# Side-chain replacements in a minibinder against a Panacea domain protein

The target is the antitoxin SocA-like Panacea domain-containing protein from Flavobacterium.

Target sequence: MAQSAIFLSGEILKRAKEQNIEISNMSLQKLLFIANGLYLAKNGVPLIQEPIEVWPYGPVIKSVYQEFKTYGNAAIKQIPLSYSMNQHKELDKNADDVVEFALEVAKNLNAIQLSNWTHLPESPWTEAKRNNEKEISNDLMINYFKKFVNTPIKE

Starting binder: DRIRFVKLAKEFLFAVFNNAVEQVKKSKAGNKGETVKIIKSLIKKVSEVPDVDTKENMAKLLKYVAGYKKAMADYYAAQ

Predicted starting complex, target first:
Amino acid sequence: MAQSAIFLSGEILKRAKEQNIEISNMSLQKLLFIANGLYLAKNGVPLIQEPIEVWPYGPVIKSVYQEFKTYGNAAIKQIPLSYSMNQHKELDKNADDVVEFALEVAKNLNAIQLSNWTHLPESPWTEAKRNNEKEISNDLMINYFKKFVNTPIKE
Amino acid sequence: DRIRFVKLAKEFLFAVFNNAVEQVKKSKAGNKGETVKIIKSLIKKVSEVPDVDTKENMAKLLKYVAGYKKAMADYYAAQ
């Protein structure tokens, strides 16, 4: 079942805190973009309820941006209250796996480095922007991310 | 179906390393040639990691990220 972006942000930030990984608002946006794209390609349905918008600096989920904008470029320190009040929703295995991968990415690459990737000519953000679209469609996400999902050989 | 995390990680590193090569090439720094050579070597090493999700393959990619960070740090320190 698709999750609110704020809940998923809370889950990422909680695990990051446990691992001493610093995450900024800008990094968080790209991590959510990666996680949703992989999950879409694997399961055919979105991980995140909200649309991902095309902004000049990359893919953005507006509610997440608004939640953390007061940090500017600094590491986010507070886990959202709404995540804490929703407590112990279990993520399915695929959601758990993409969240853990996003944390490994955040540990090694900063938001600027991730922008090098999100701005590639073939990325879903670049395609949506070229088409003058306000949002990055699930189809664009699946088309790009499907190459990172094993396809059964038999048929 | 399985998610191919090593394959995606390699795509991230290609994007980051190729961009760094282009930015360093544009500079007037005297040490740019050595830096470009080091990063291009890392690009080749990333390309040689199989797309198979193993701890070993991911560890190789992390080692190459560390090598990249060192090369860029040395490049900027020499400016």
């Amino acid at each position: 079942m698709a999750q609110s972006a704020i809940f998923l942000s809370g889950e990422i930030l909680k695990r990051a805190k446990e691992q001493n990984i610093e995450i900024s608002n800008m990094s968080l946006q790209k991590l959510l973009f990666i996680a949703n794209g992989l999950y879409l390609a694997k399961n055919g349905v979105p991980l995140i309820q909200e649309p991902i918008e095309v902004w000049p600096y990359g893919p953005v989920i507006k509610s997440v941006y608004q939640e953390f904008k007061t940090y500017g470029n600094a590491a986010i320190k507070q886990i959202p209250l709404s995540y804490s009040m929703n407590q112990h929703k279990e993520l399915d295995k695929n959601a758990d796996d993409v969240v853990e991968f996003a944390l490994e990415v955040a540990k090694n690459l900063n938001a600027i480095q991730l922008s090098n990737w999100t701005h590639l000519p073939e990325s879903p953000w670049t395609e949506a922007k070229r088409n003058n679209e306000k949002e990055i469609s699930n189809d664009l996400m699946i088309n790009y991310f499907k190459k990172f999902v094993n396809t059964p050989i038999k048929e | 179906d399985r998610i191919r995390f090593v394959k995606l990680a390699k795509e991230f590193l290609f994007a980051v390393f190729n961009n760094a090569v282009e930015q360093v090439k544009k500079s007037k720094a005297g040490n740019k040639g050595e830096t470009v050579k080091i990063i291009k070597s890392l690009i080749k090493k990333v390309s040689e990691v199989p797309d198979v999700d193993t701890k070993e393959n991911m560890a190789k990619l992390l080692k190459y990220v560390a090598g990249y960070k060192k090369a860029m740090a040395d490049y900027y320190a020499a400016q």

Every structure and effect described here comes from a prediction model and its assessment of the interface, not from measurement.

## Helix 1 and the contacts around target F101

The A15W mutant is predicted to be a far weaker binder than the parent sequence, here the starting design. A15 in helix 1 sits against target N116, W117 and L120, and with tryptophan the model cannot place the binder reliably. The broad, fused indole ring probably fits this spot poorly, so alanine stays.

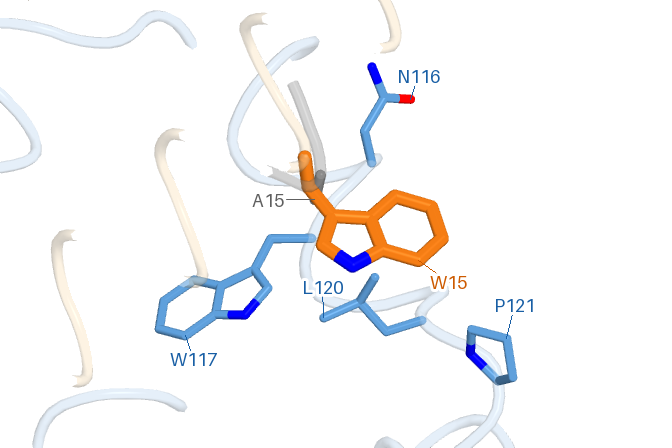
A15W beside target N116, W117, L120 and P121, with the old side chain in gray, the new one in orange and target residues in blue. The close-ups each come from a single predicted structure, whose polar contacts are dashed; the text counts only contacts that most of the models share.

The binder with E11D should bind far less avidly than the parent sequence, according to the model. E11 in helix 1 hydrogen-bonds to target Y144, rests on F148 and forms a salt bridge with K147. Aspartate keeps the Y144 and F148 contacts and adds a hydrogen bond to target W117, but the salt bridge disappears. The charge is unchanged, so shorter reach is the likely problem.

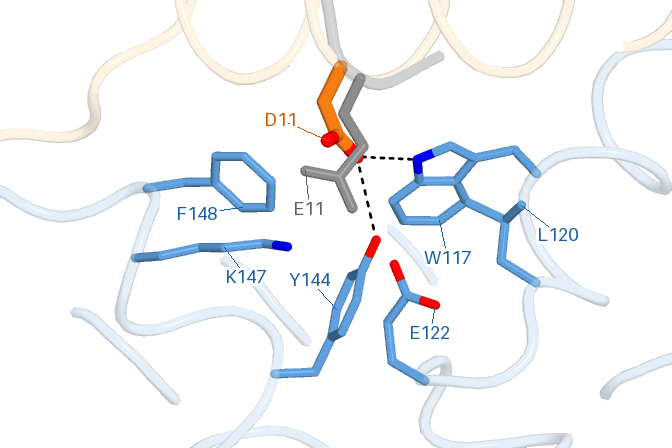
E11D among target W117, E122, Y144, K147 and F148.

For M58K versus the parent sequence, the predicted binding advantage goes to the parent. M58 in helix 3 only grazes target F101, and lysine finds no lasting partner. The cost may be indirect, since binder F5 loses touch with target L38, D97 and V98.

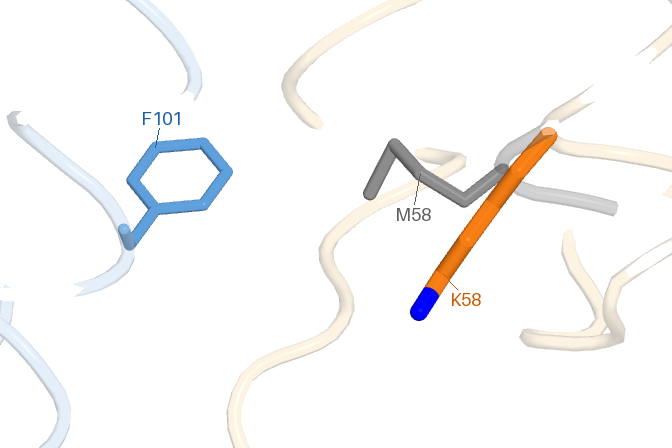
M58K near target F101.

The model estimates that F5I greatly diminishes binding. F5, in the binder's N-terminal loop, lies across target L38, D97, V98 and F101. Isoleucine reaches only F101, which also loses its contact with binder A9. A shorter, branched hydrophobe apparently cannot cover the same surface as the ring.

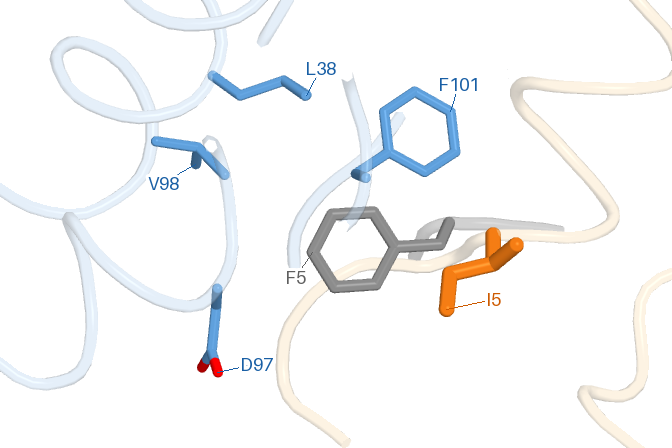
F5I with target L38, D97, V98 and F101.

The V16Y mutant is computed to be a much weaker binder than the parent sequence. Like valine at this helix 1 position, tyrosine touches target L109 and Q113, and it adds a hydrogen bond to Q113. However, binder F5 leaves target L38 and V98, and binder K69 loses its hydrogen bond to the target N108 backbone. The larger side chain may unsettle how the binder sits.

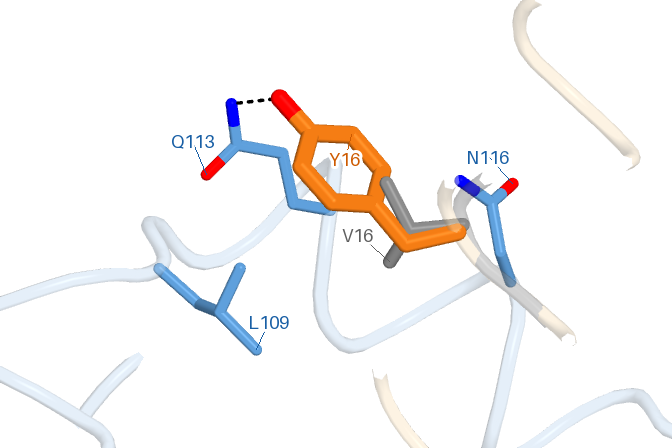
V16Y beside target L109, Q113 and N116.

The binder with F12Q is expected to bind more avidly than the parent sequence, and it becomes the new parent. F12 in helix 1 contacts a hydrophobic patch made of target I34, F101, V105, L109 and W117, whereas glutamine touches only W117. That alone does not explain the gain, but new contacts appear elsewhere: binder L8 with target W117, binder L13 with target L109, and binder V65 with target N108. Removing the ring may let the surrounding residues settle closer.

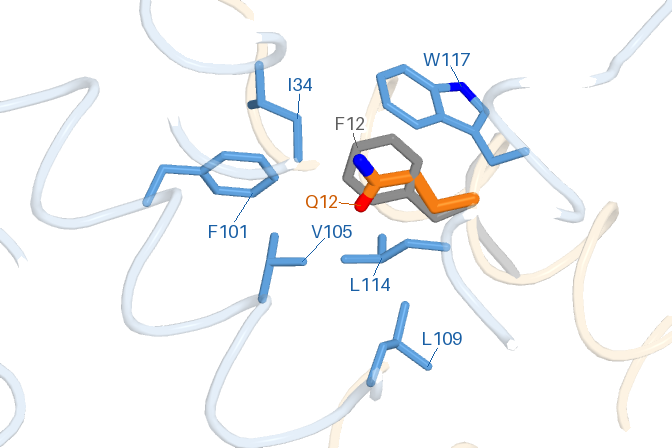
F12Q among target I34, F101, V105, L109 and W117.

## The N-terminal loop and the start of helix 1

With I3Q set against the parent sequence, the modelled binding advantage goes to the mutant, so the parent now carries I3Q+F12Q. In the starting complex, I3 leans on target L38 and K42. Glutamine hydrogen-bonds to target K42 and the V149 backbone and touches I153, suggesting that an amide makes better use of the polar groups here. Binder R2, K7 and V52 also pick up target E100, T151 and K154, respectively, although binder D1 lets go of target K42 and binder R4 of target F148.

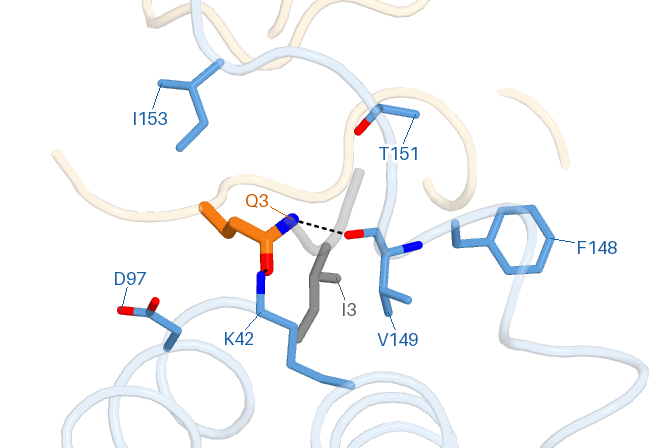
I3Q with target K42, V149 and I153, the old binder superimposed on the new pose.

By the model's estimate, K7G leaves binding about the same, and lysine is retained. K7 in helix 1 rests against target F148 and T151, while glycine hardly reaches F148. New contacts from the binder Q3 backbone to target D97 and from binder L8 to target F145 may offset the loss.

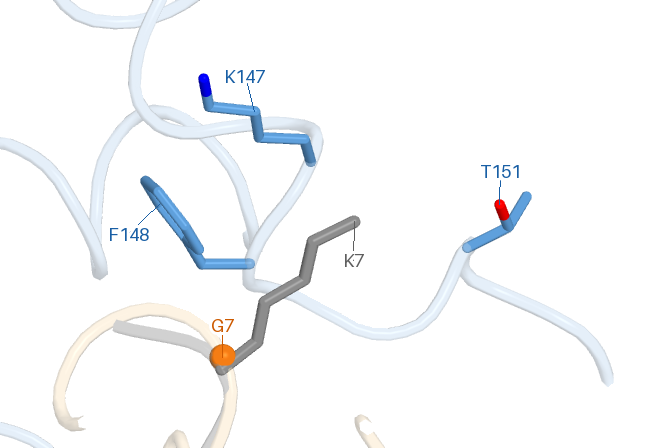
K7G near target K147, F148 and T151.

## Helices 1 and 3 along target E104 to Q113

The K69N mutant is predicted to be a far weaker binder than the parent sequence. From helix 3, K69 lies against target N108 and hydrogen-bonds to its backbone. Asparagine can also donate a hydrogen bond but may be too short to make this one, though the mutant yields no dependable complex in which to check.

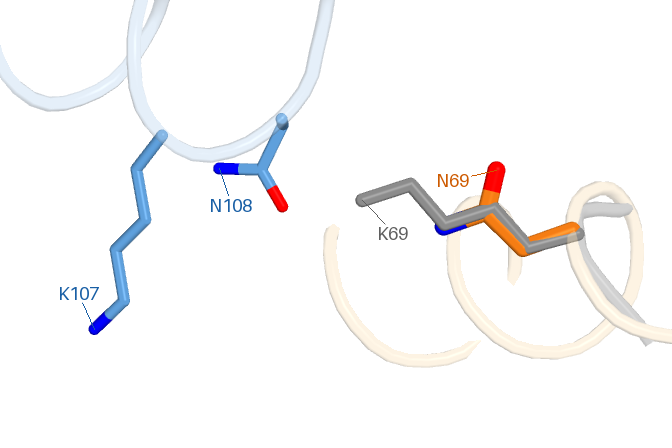
K69N beside target K107 and N108, the mutant superimposed on the parent's pose.

With L13K, the binder is expected to hold the target much less avidly than the parent sequence does. L13 in helix 1 makes a hydrophobic contact with target L109, and the lysine mutant's placement is uncertain. Pressing a charge against that nonpolar surface is plausibly costly.

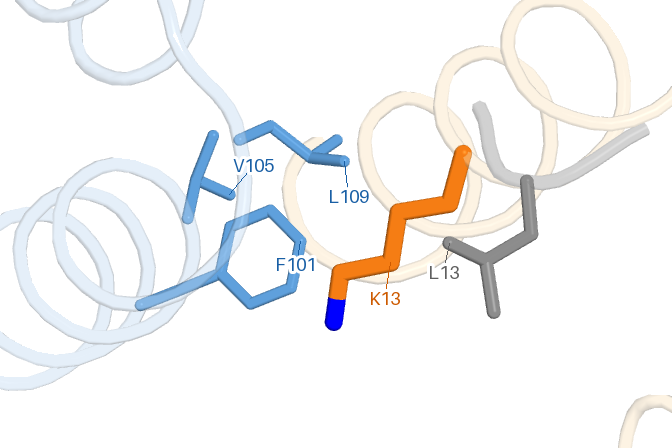
L13K with target F101, V105 and L109, the mutant overlaid on the parent's pose.

Between V16S and the parent sequence, predicted binding favors the parent. Serine stays against target Q113 and hydrogen-bonds to it, but gives up valine's contact with L109. Binder L13 also loses target L109, and binder K69 loses its bond to target N108. The new polar contact seems not to repay the lost hydrophobic packing.

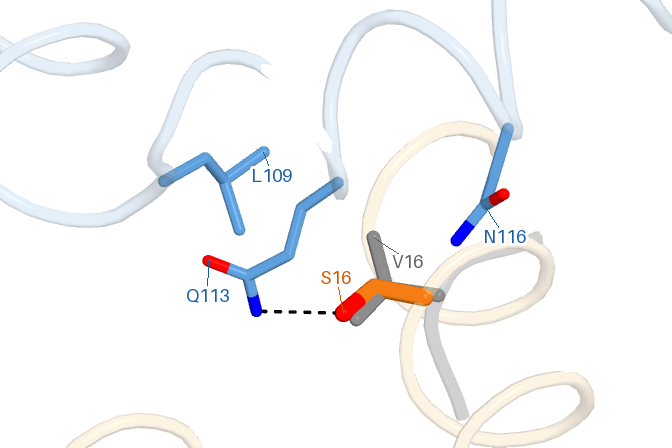
V16S beside target L109, Q113 and N116.

The model estimates that L62Y sharply reduces binding. L62 in helix 3 lies against target E104, whereas tyrosine meets target P56, W125 and K129 in a different binding arrangement. The ring may not fit the original interface, and its new contacts should not be read as additions to the old ones.

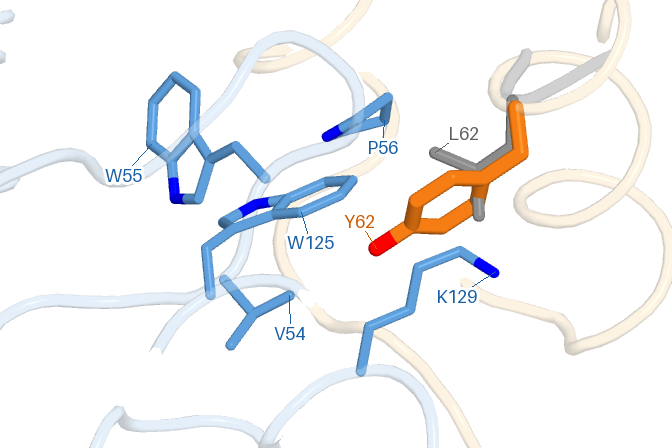
L62Y with target P56, W125 and K129, the old binder superimposed on the new pose.

## The target's C-terminal tail and the surface around its W117

The D53F mutant is modelled as a far weaker binder than the parent sequence. In the parent, loop residue D53 hydrogen-bonds to target T151, makes a backbone-to-backbone hydrogen bond with P152 and touches I153. Phenylalanine gives no trustworthy complex, perhaps because its side chain cannot hydrogen-bond to this tail.

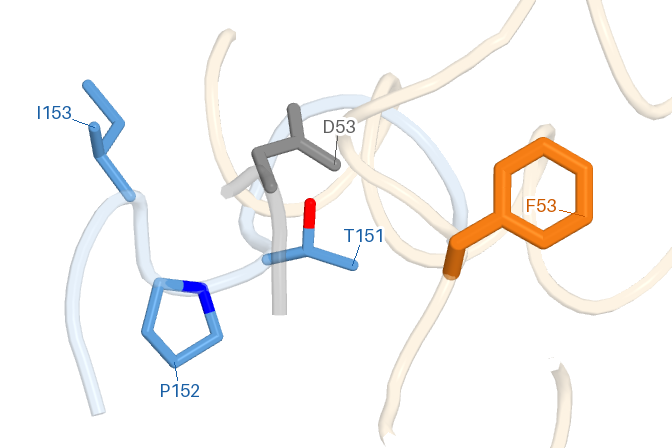
D53F with target T151, P152 and I153, the mutant overlaid on the parent's pose.

The binder with A15Y is expected to bind about as avidly as the parent sequence, which keeps its alanine. Tyrosine touches the same target residues, N116, W117 and L120, with some contacts gained and others lost elsewhere. The site can therefore take a ring. The contrast with A15W could reflect ring shape or the I3Q+F12Q background, and these mutants do not separate the two.

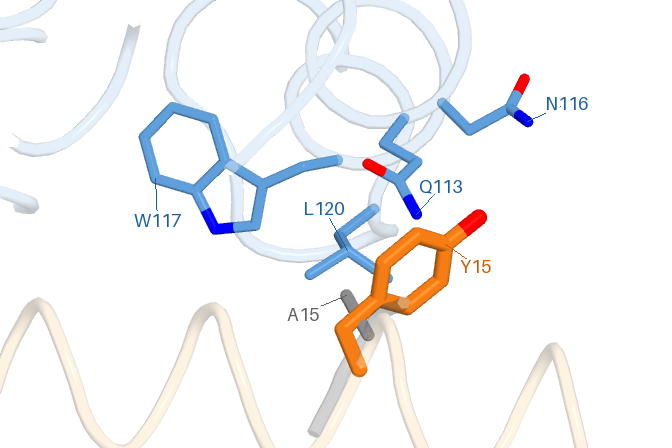
A15Y among target Q113, N116, W117 and L120.

For E11D versus the parent sequence, now in the I3Q+F12Q background, the computed binding advantage lies heavily with the parent. Glutamate still engages target Y144, K147 and F148, while the aspartate mutant cannot be positioned with confidence. A large loss in both backgrounds suggests that glutamate's reach matters, despite the like charge of target E122 nearby.

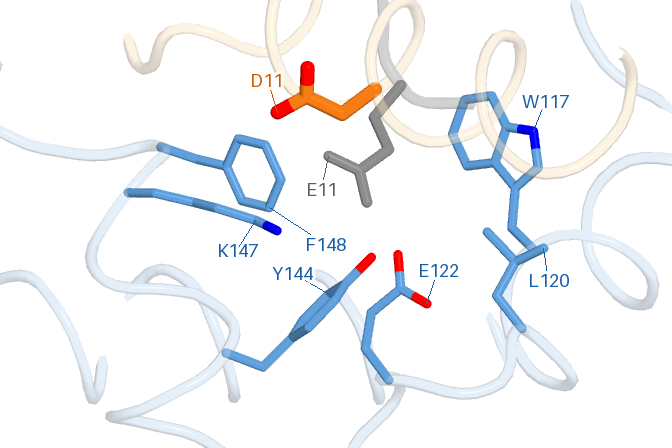
E11D with target E122, Y144, K147 and F148.

The model estimates that D53L greatly weakens binding. Leucine branches much as aspartate does but has no polar group to offer target T151, and no reliable complex emerges. Together with D53F, this points to a need for polarity more than a problem peculiar to rings.

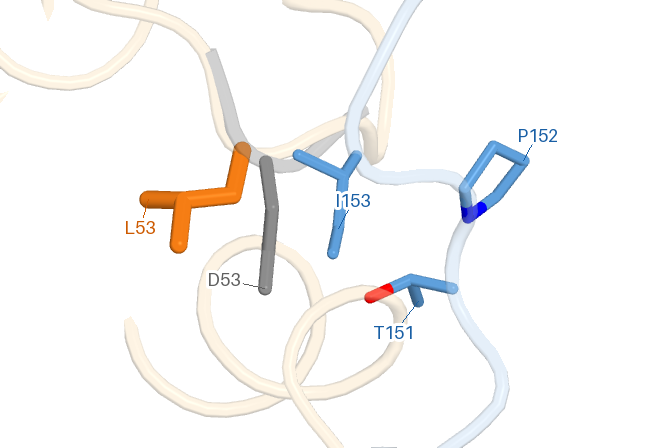
D53L with target T151, P152 and I153, the mutant overlaid on the parent's pose.

## The patches around target F101 and L109

The F5L mutant is predicted to be a much weaker binder than the parent sequence. Leucine keeps target F101 but loses L38, D97 and V98. The binder shifts, and its Q3 no longer hydrogen-bonds to target K42 or V149. As with isoleucine, an aliphatic side chain seems a poor substitute for the broad phenyl ring.

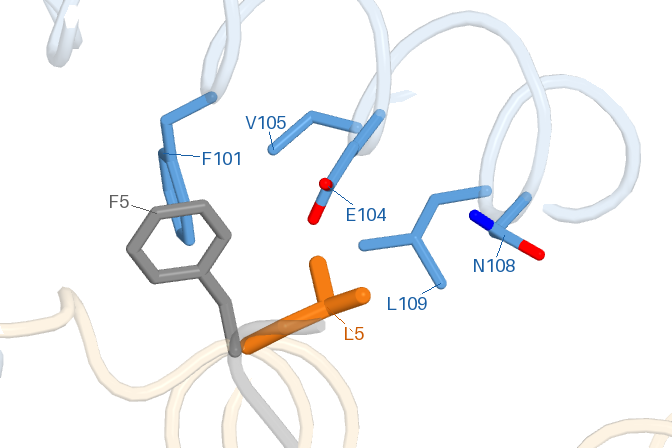
F5L with target F101, E104, V105, N108 and L109, the old binder superimposed on the new pose.

The binder with V16N is expected to bind far less avidly than the parent sequence. Asparagine hydrogen-bonds to target N116 and the Q113 backbone but abandons L109. Binder L13, A15 and K69 also lose their packing against target L109, N116 and N108, respectively. Tyrosine, serine and asparagine all add hydrogen bonds here and all fare worse, suggesting that valine's compact, nonpolar shape matters more.

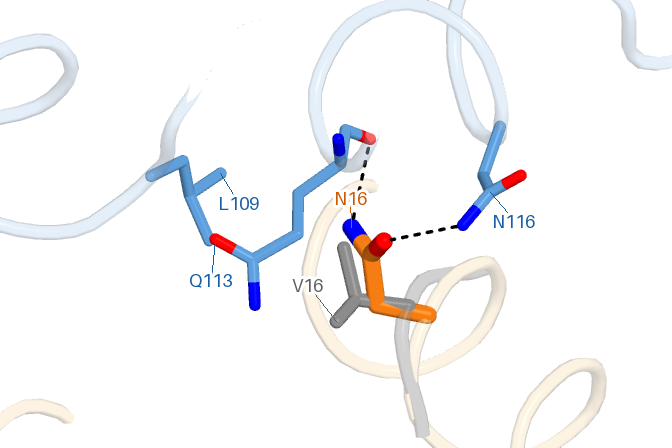
V16N beside target L109, Q113 and N116.

## The interface as a whole

The best design in the series carries I3Q+F12Q and is predicted to bind far better than the starting binder, with a confidently modelled interface.

Final binder: DRQRFVKLAKEQLFAVFNNAVEQVKKSKAGNKGETVKIIKSLIKKVSEVPDVDTKENMAKLLKYVAGYKKAMADYYAAQ

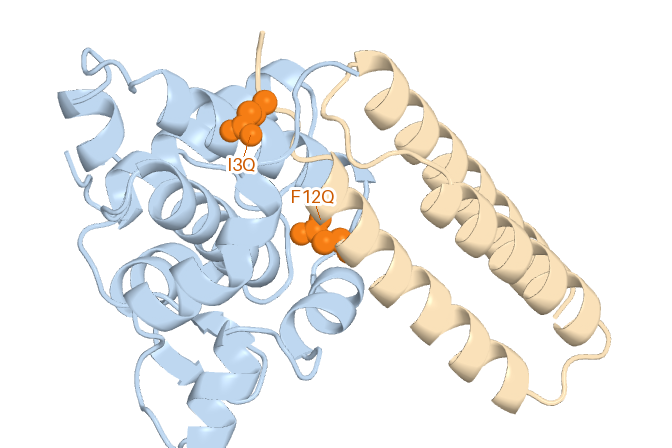
The final complex, with the target in pale blue, the binder in pale orange and the I3Q+F12Q side chains as orange spheres.

The predictions favor a binder that covers the target's hydrophobic surface with closely fitting side chains: phenylalanine at position 5 across target L38, V98 and F101, and leucine at 13 and valine at 16 against target L109. At binder position 12 they prefer glutamine to phenylalanine, even though the ring itself touches more of the target.

Around that surface, they favor polar groups with enough reach: glutamine at 3 for target K42 and V149, glutamate at 11 for target Y144 and K147, aspartate at 53 for the target's tail, and lysine at 69 for the target N108 backbone. Binder positions 7 and 15 are more forgiving, accepting glycine and tyrosine, respectively.

On the binder, the predictions argue against shortening 11 or 69, using leucine or isoleucine at 5, making 53 hydrophobic, and placing lysine at 13 or 58, tyrosine at 62 or, at least in the starting background, tryptophan at 15. They also disfavor giving up valine at 16 for an extra hydrogen bond.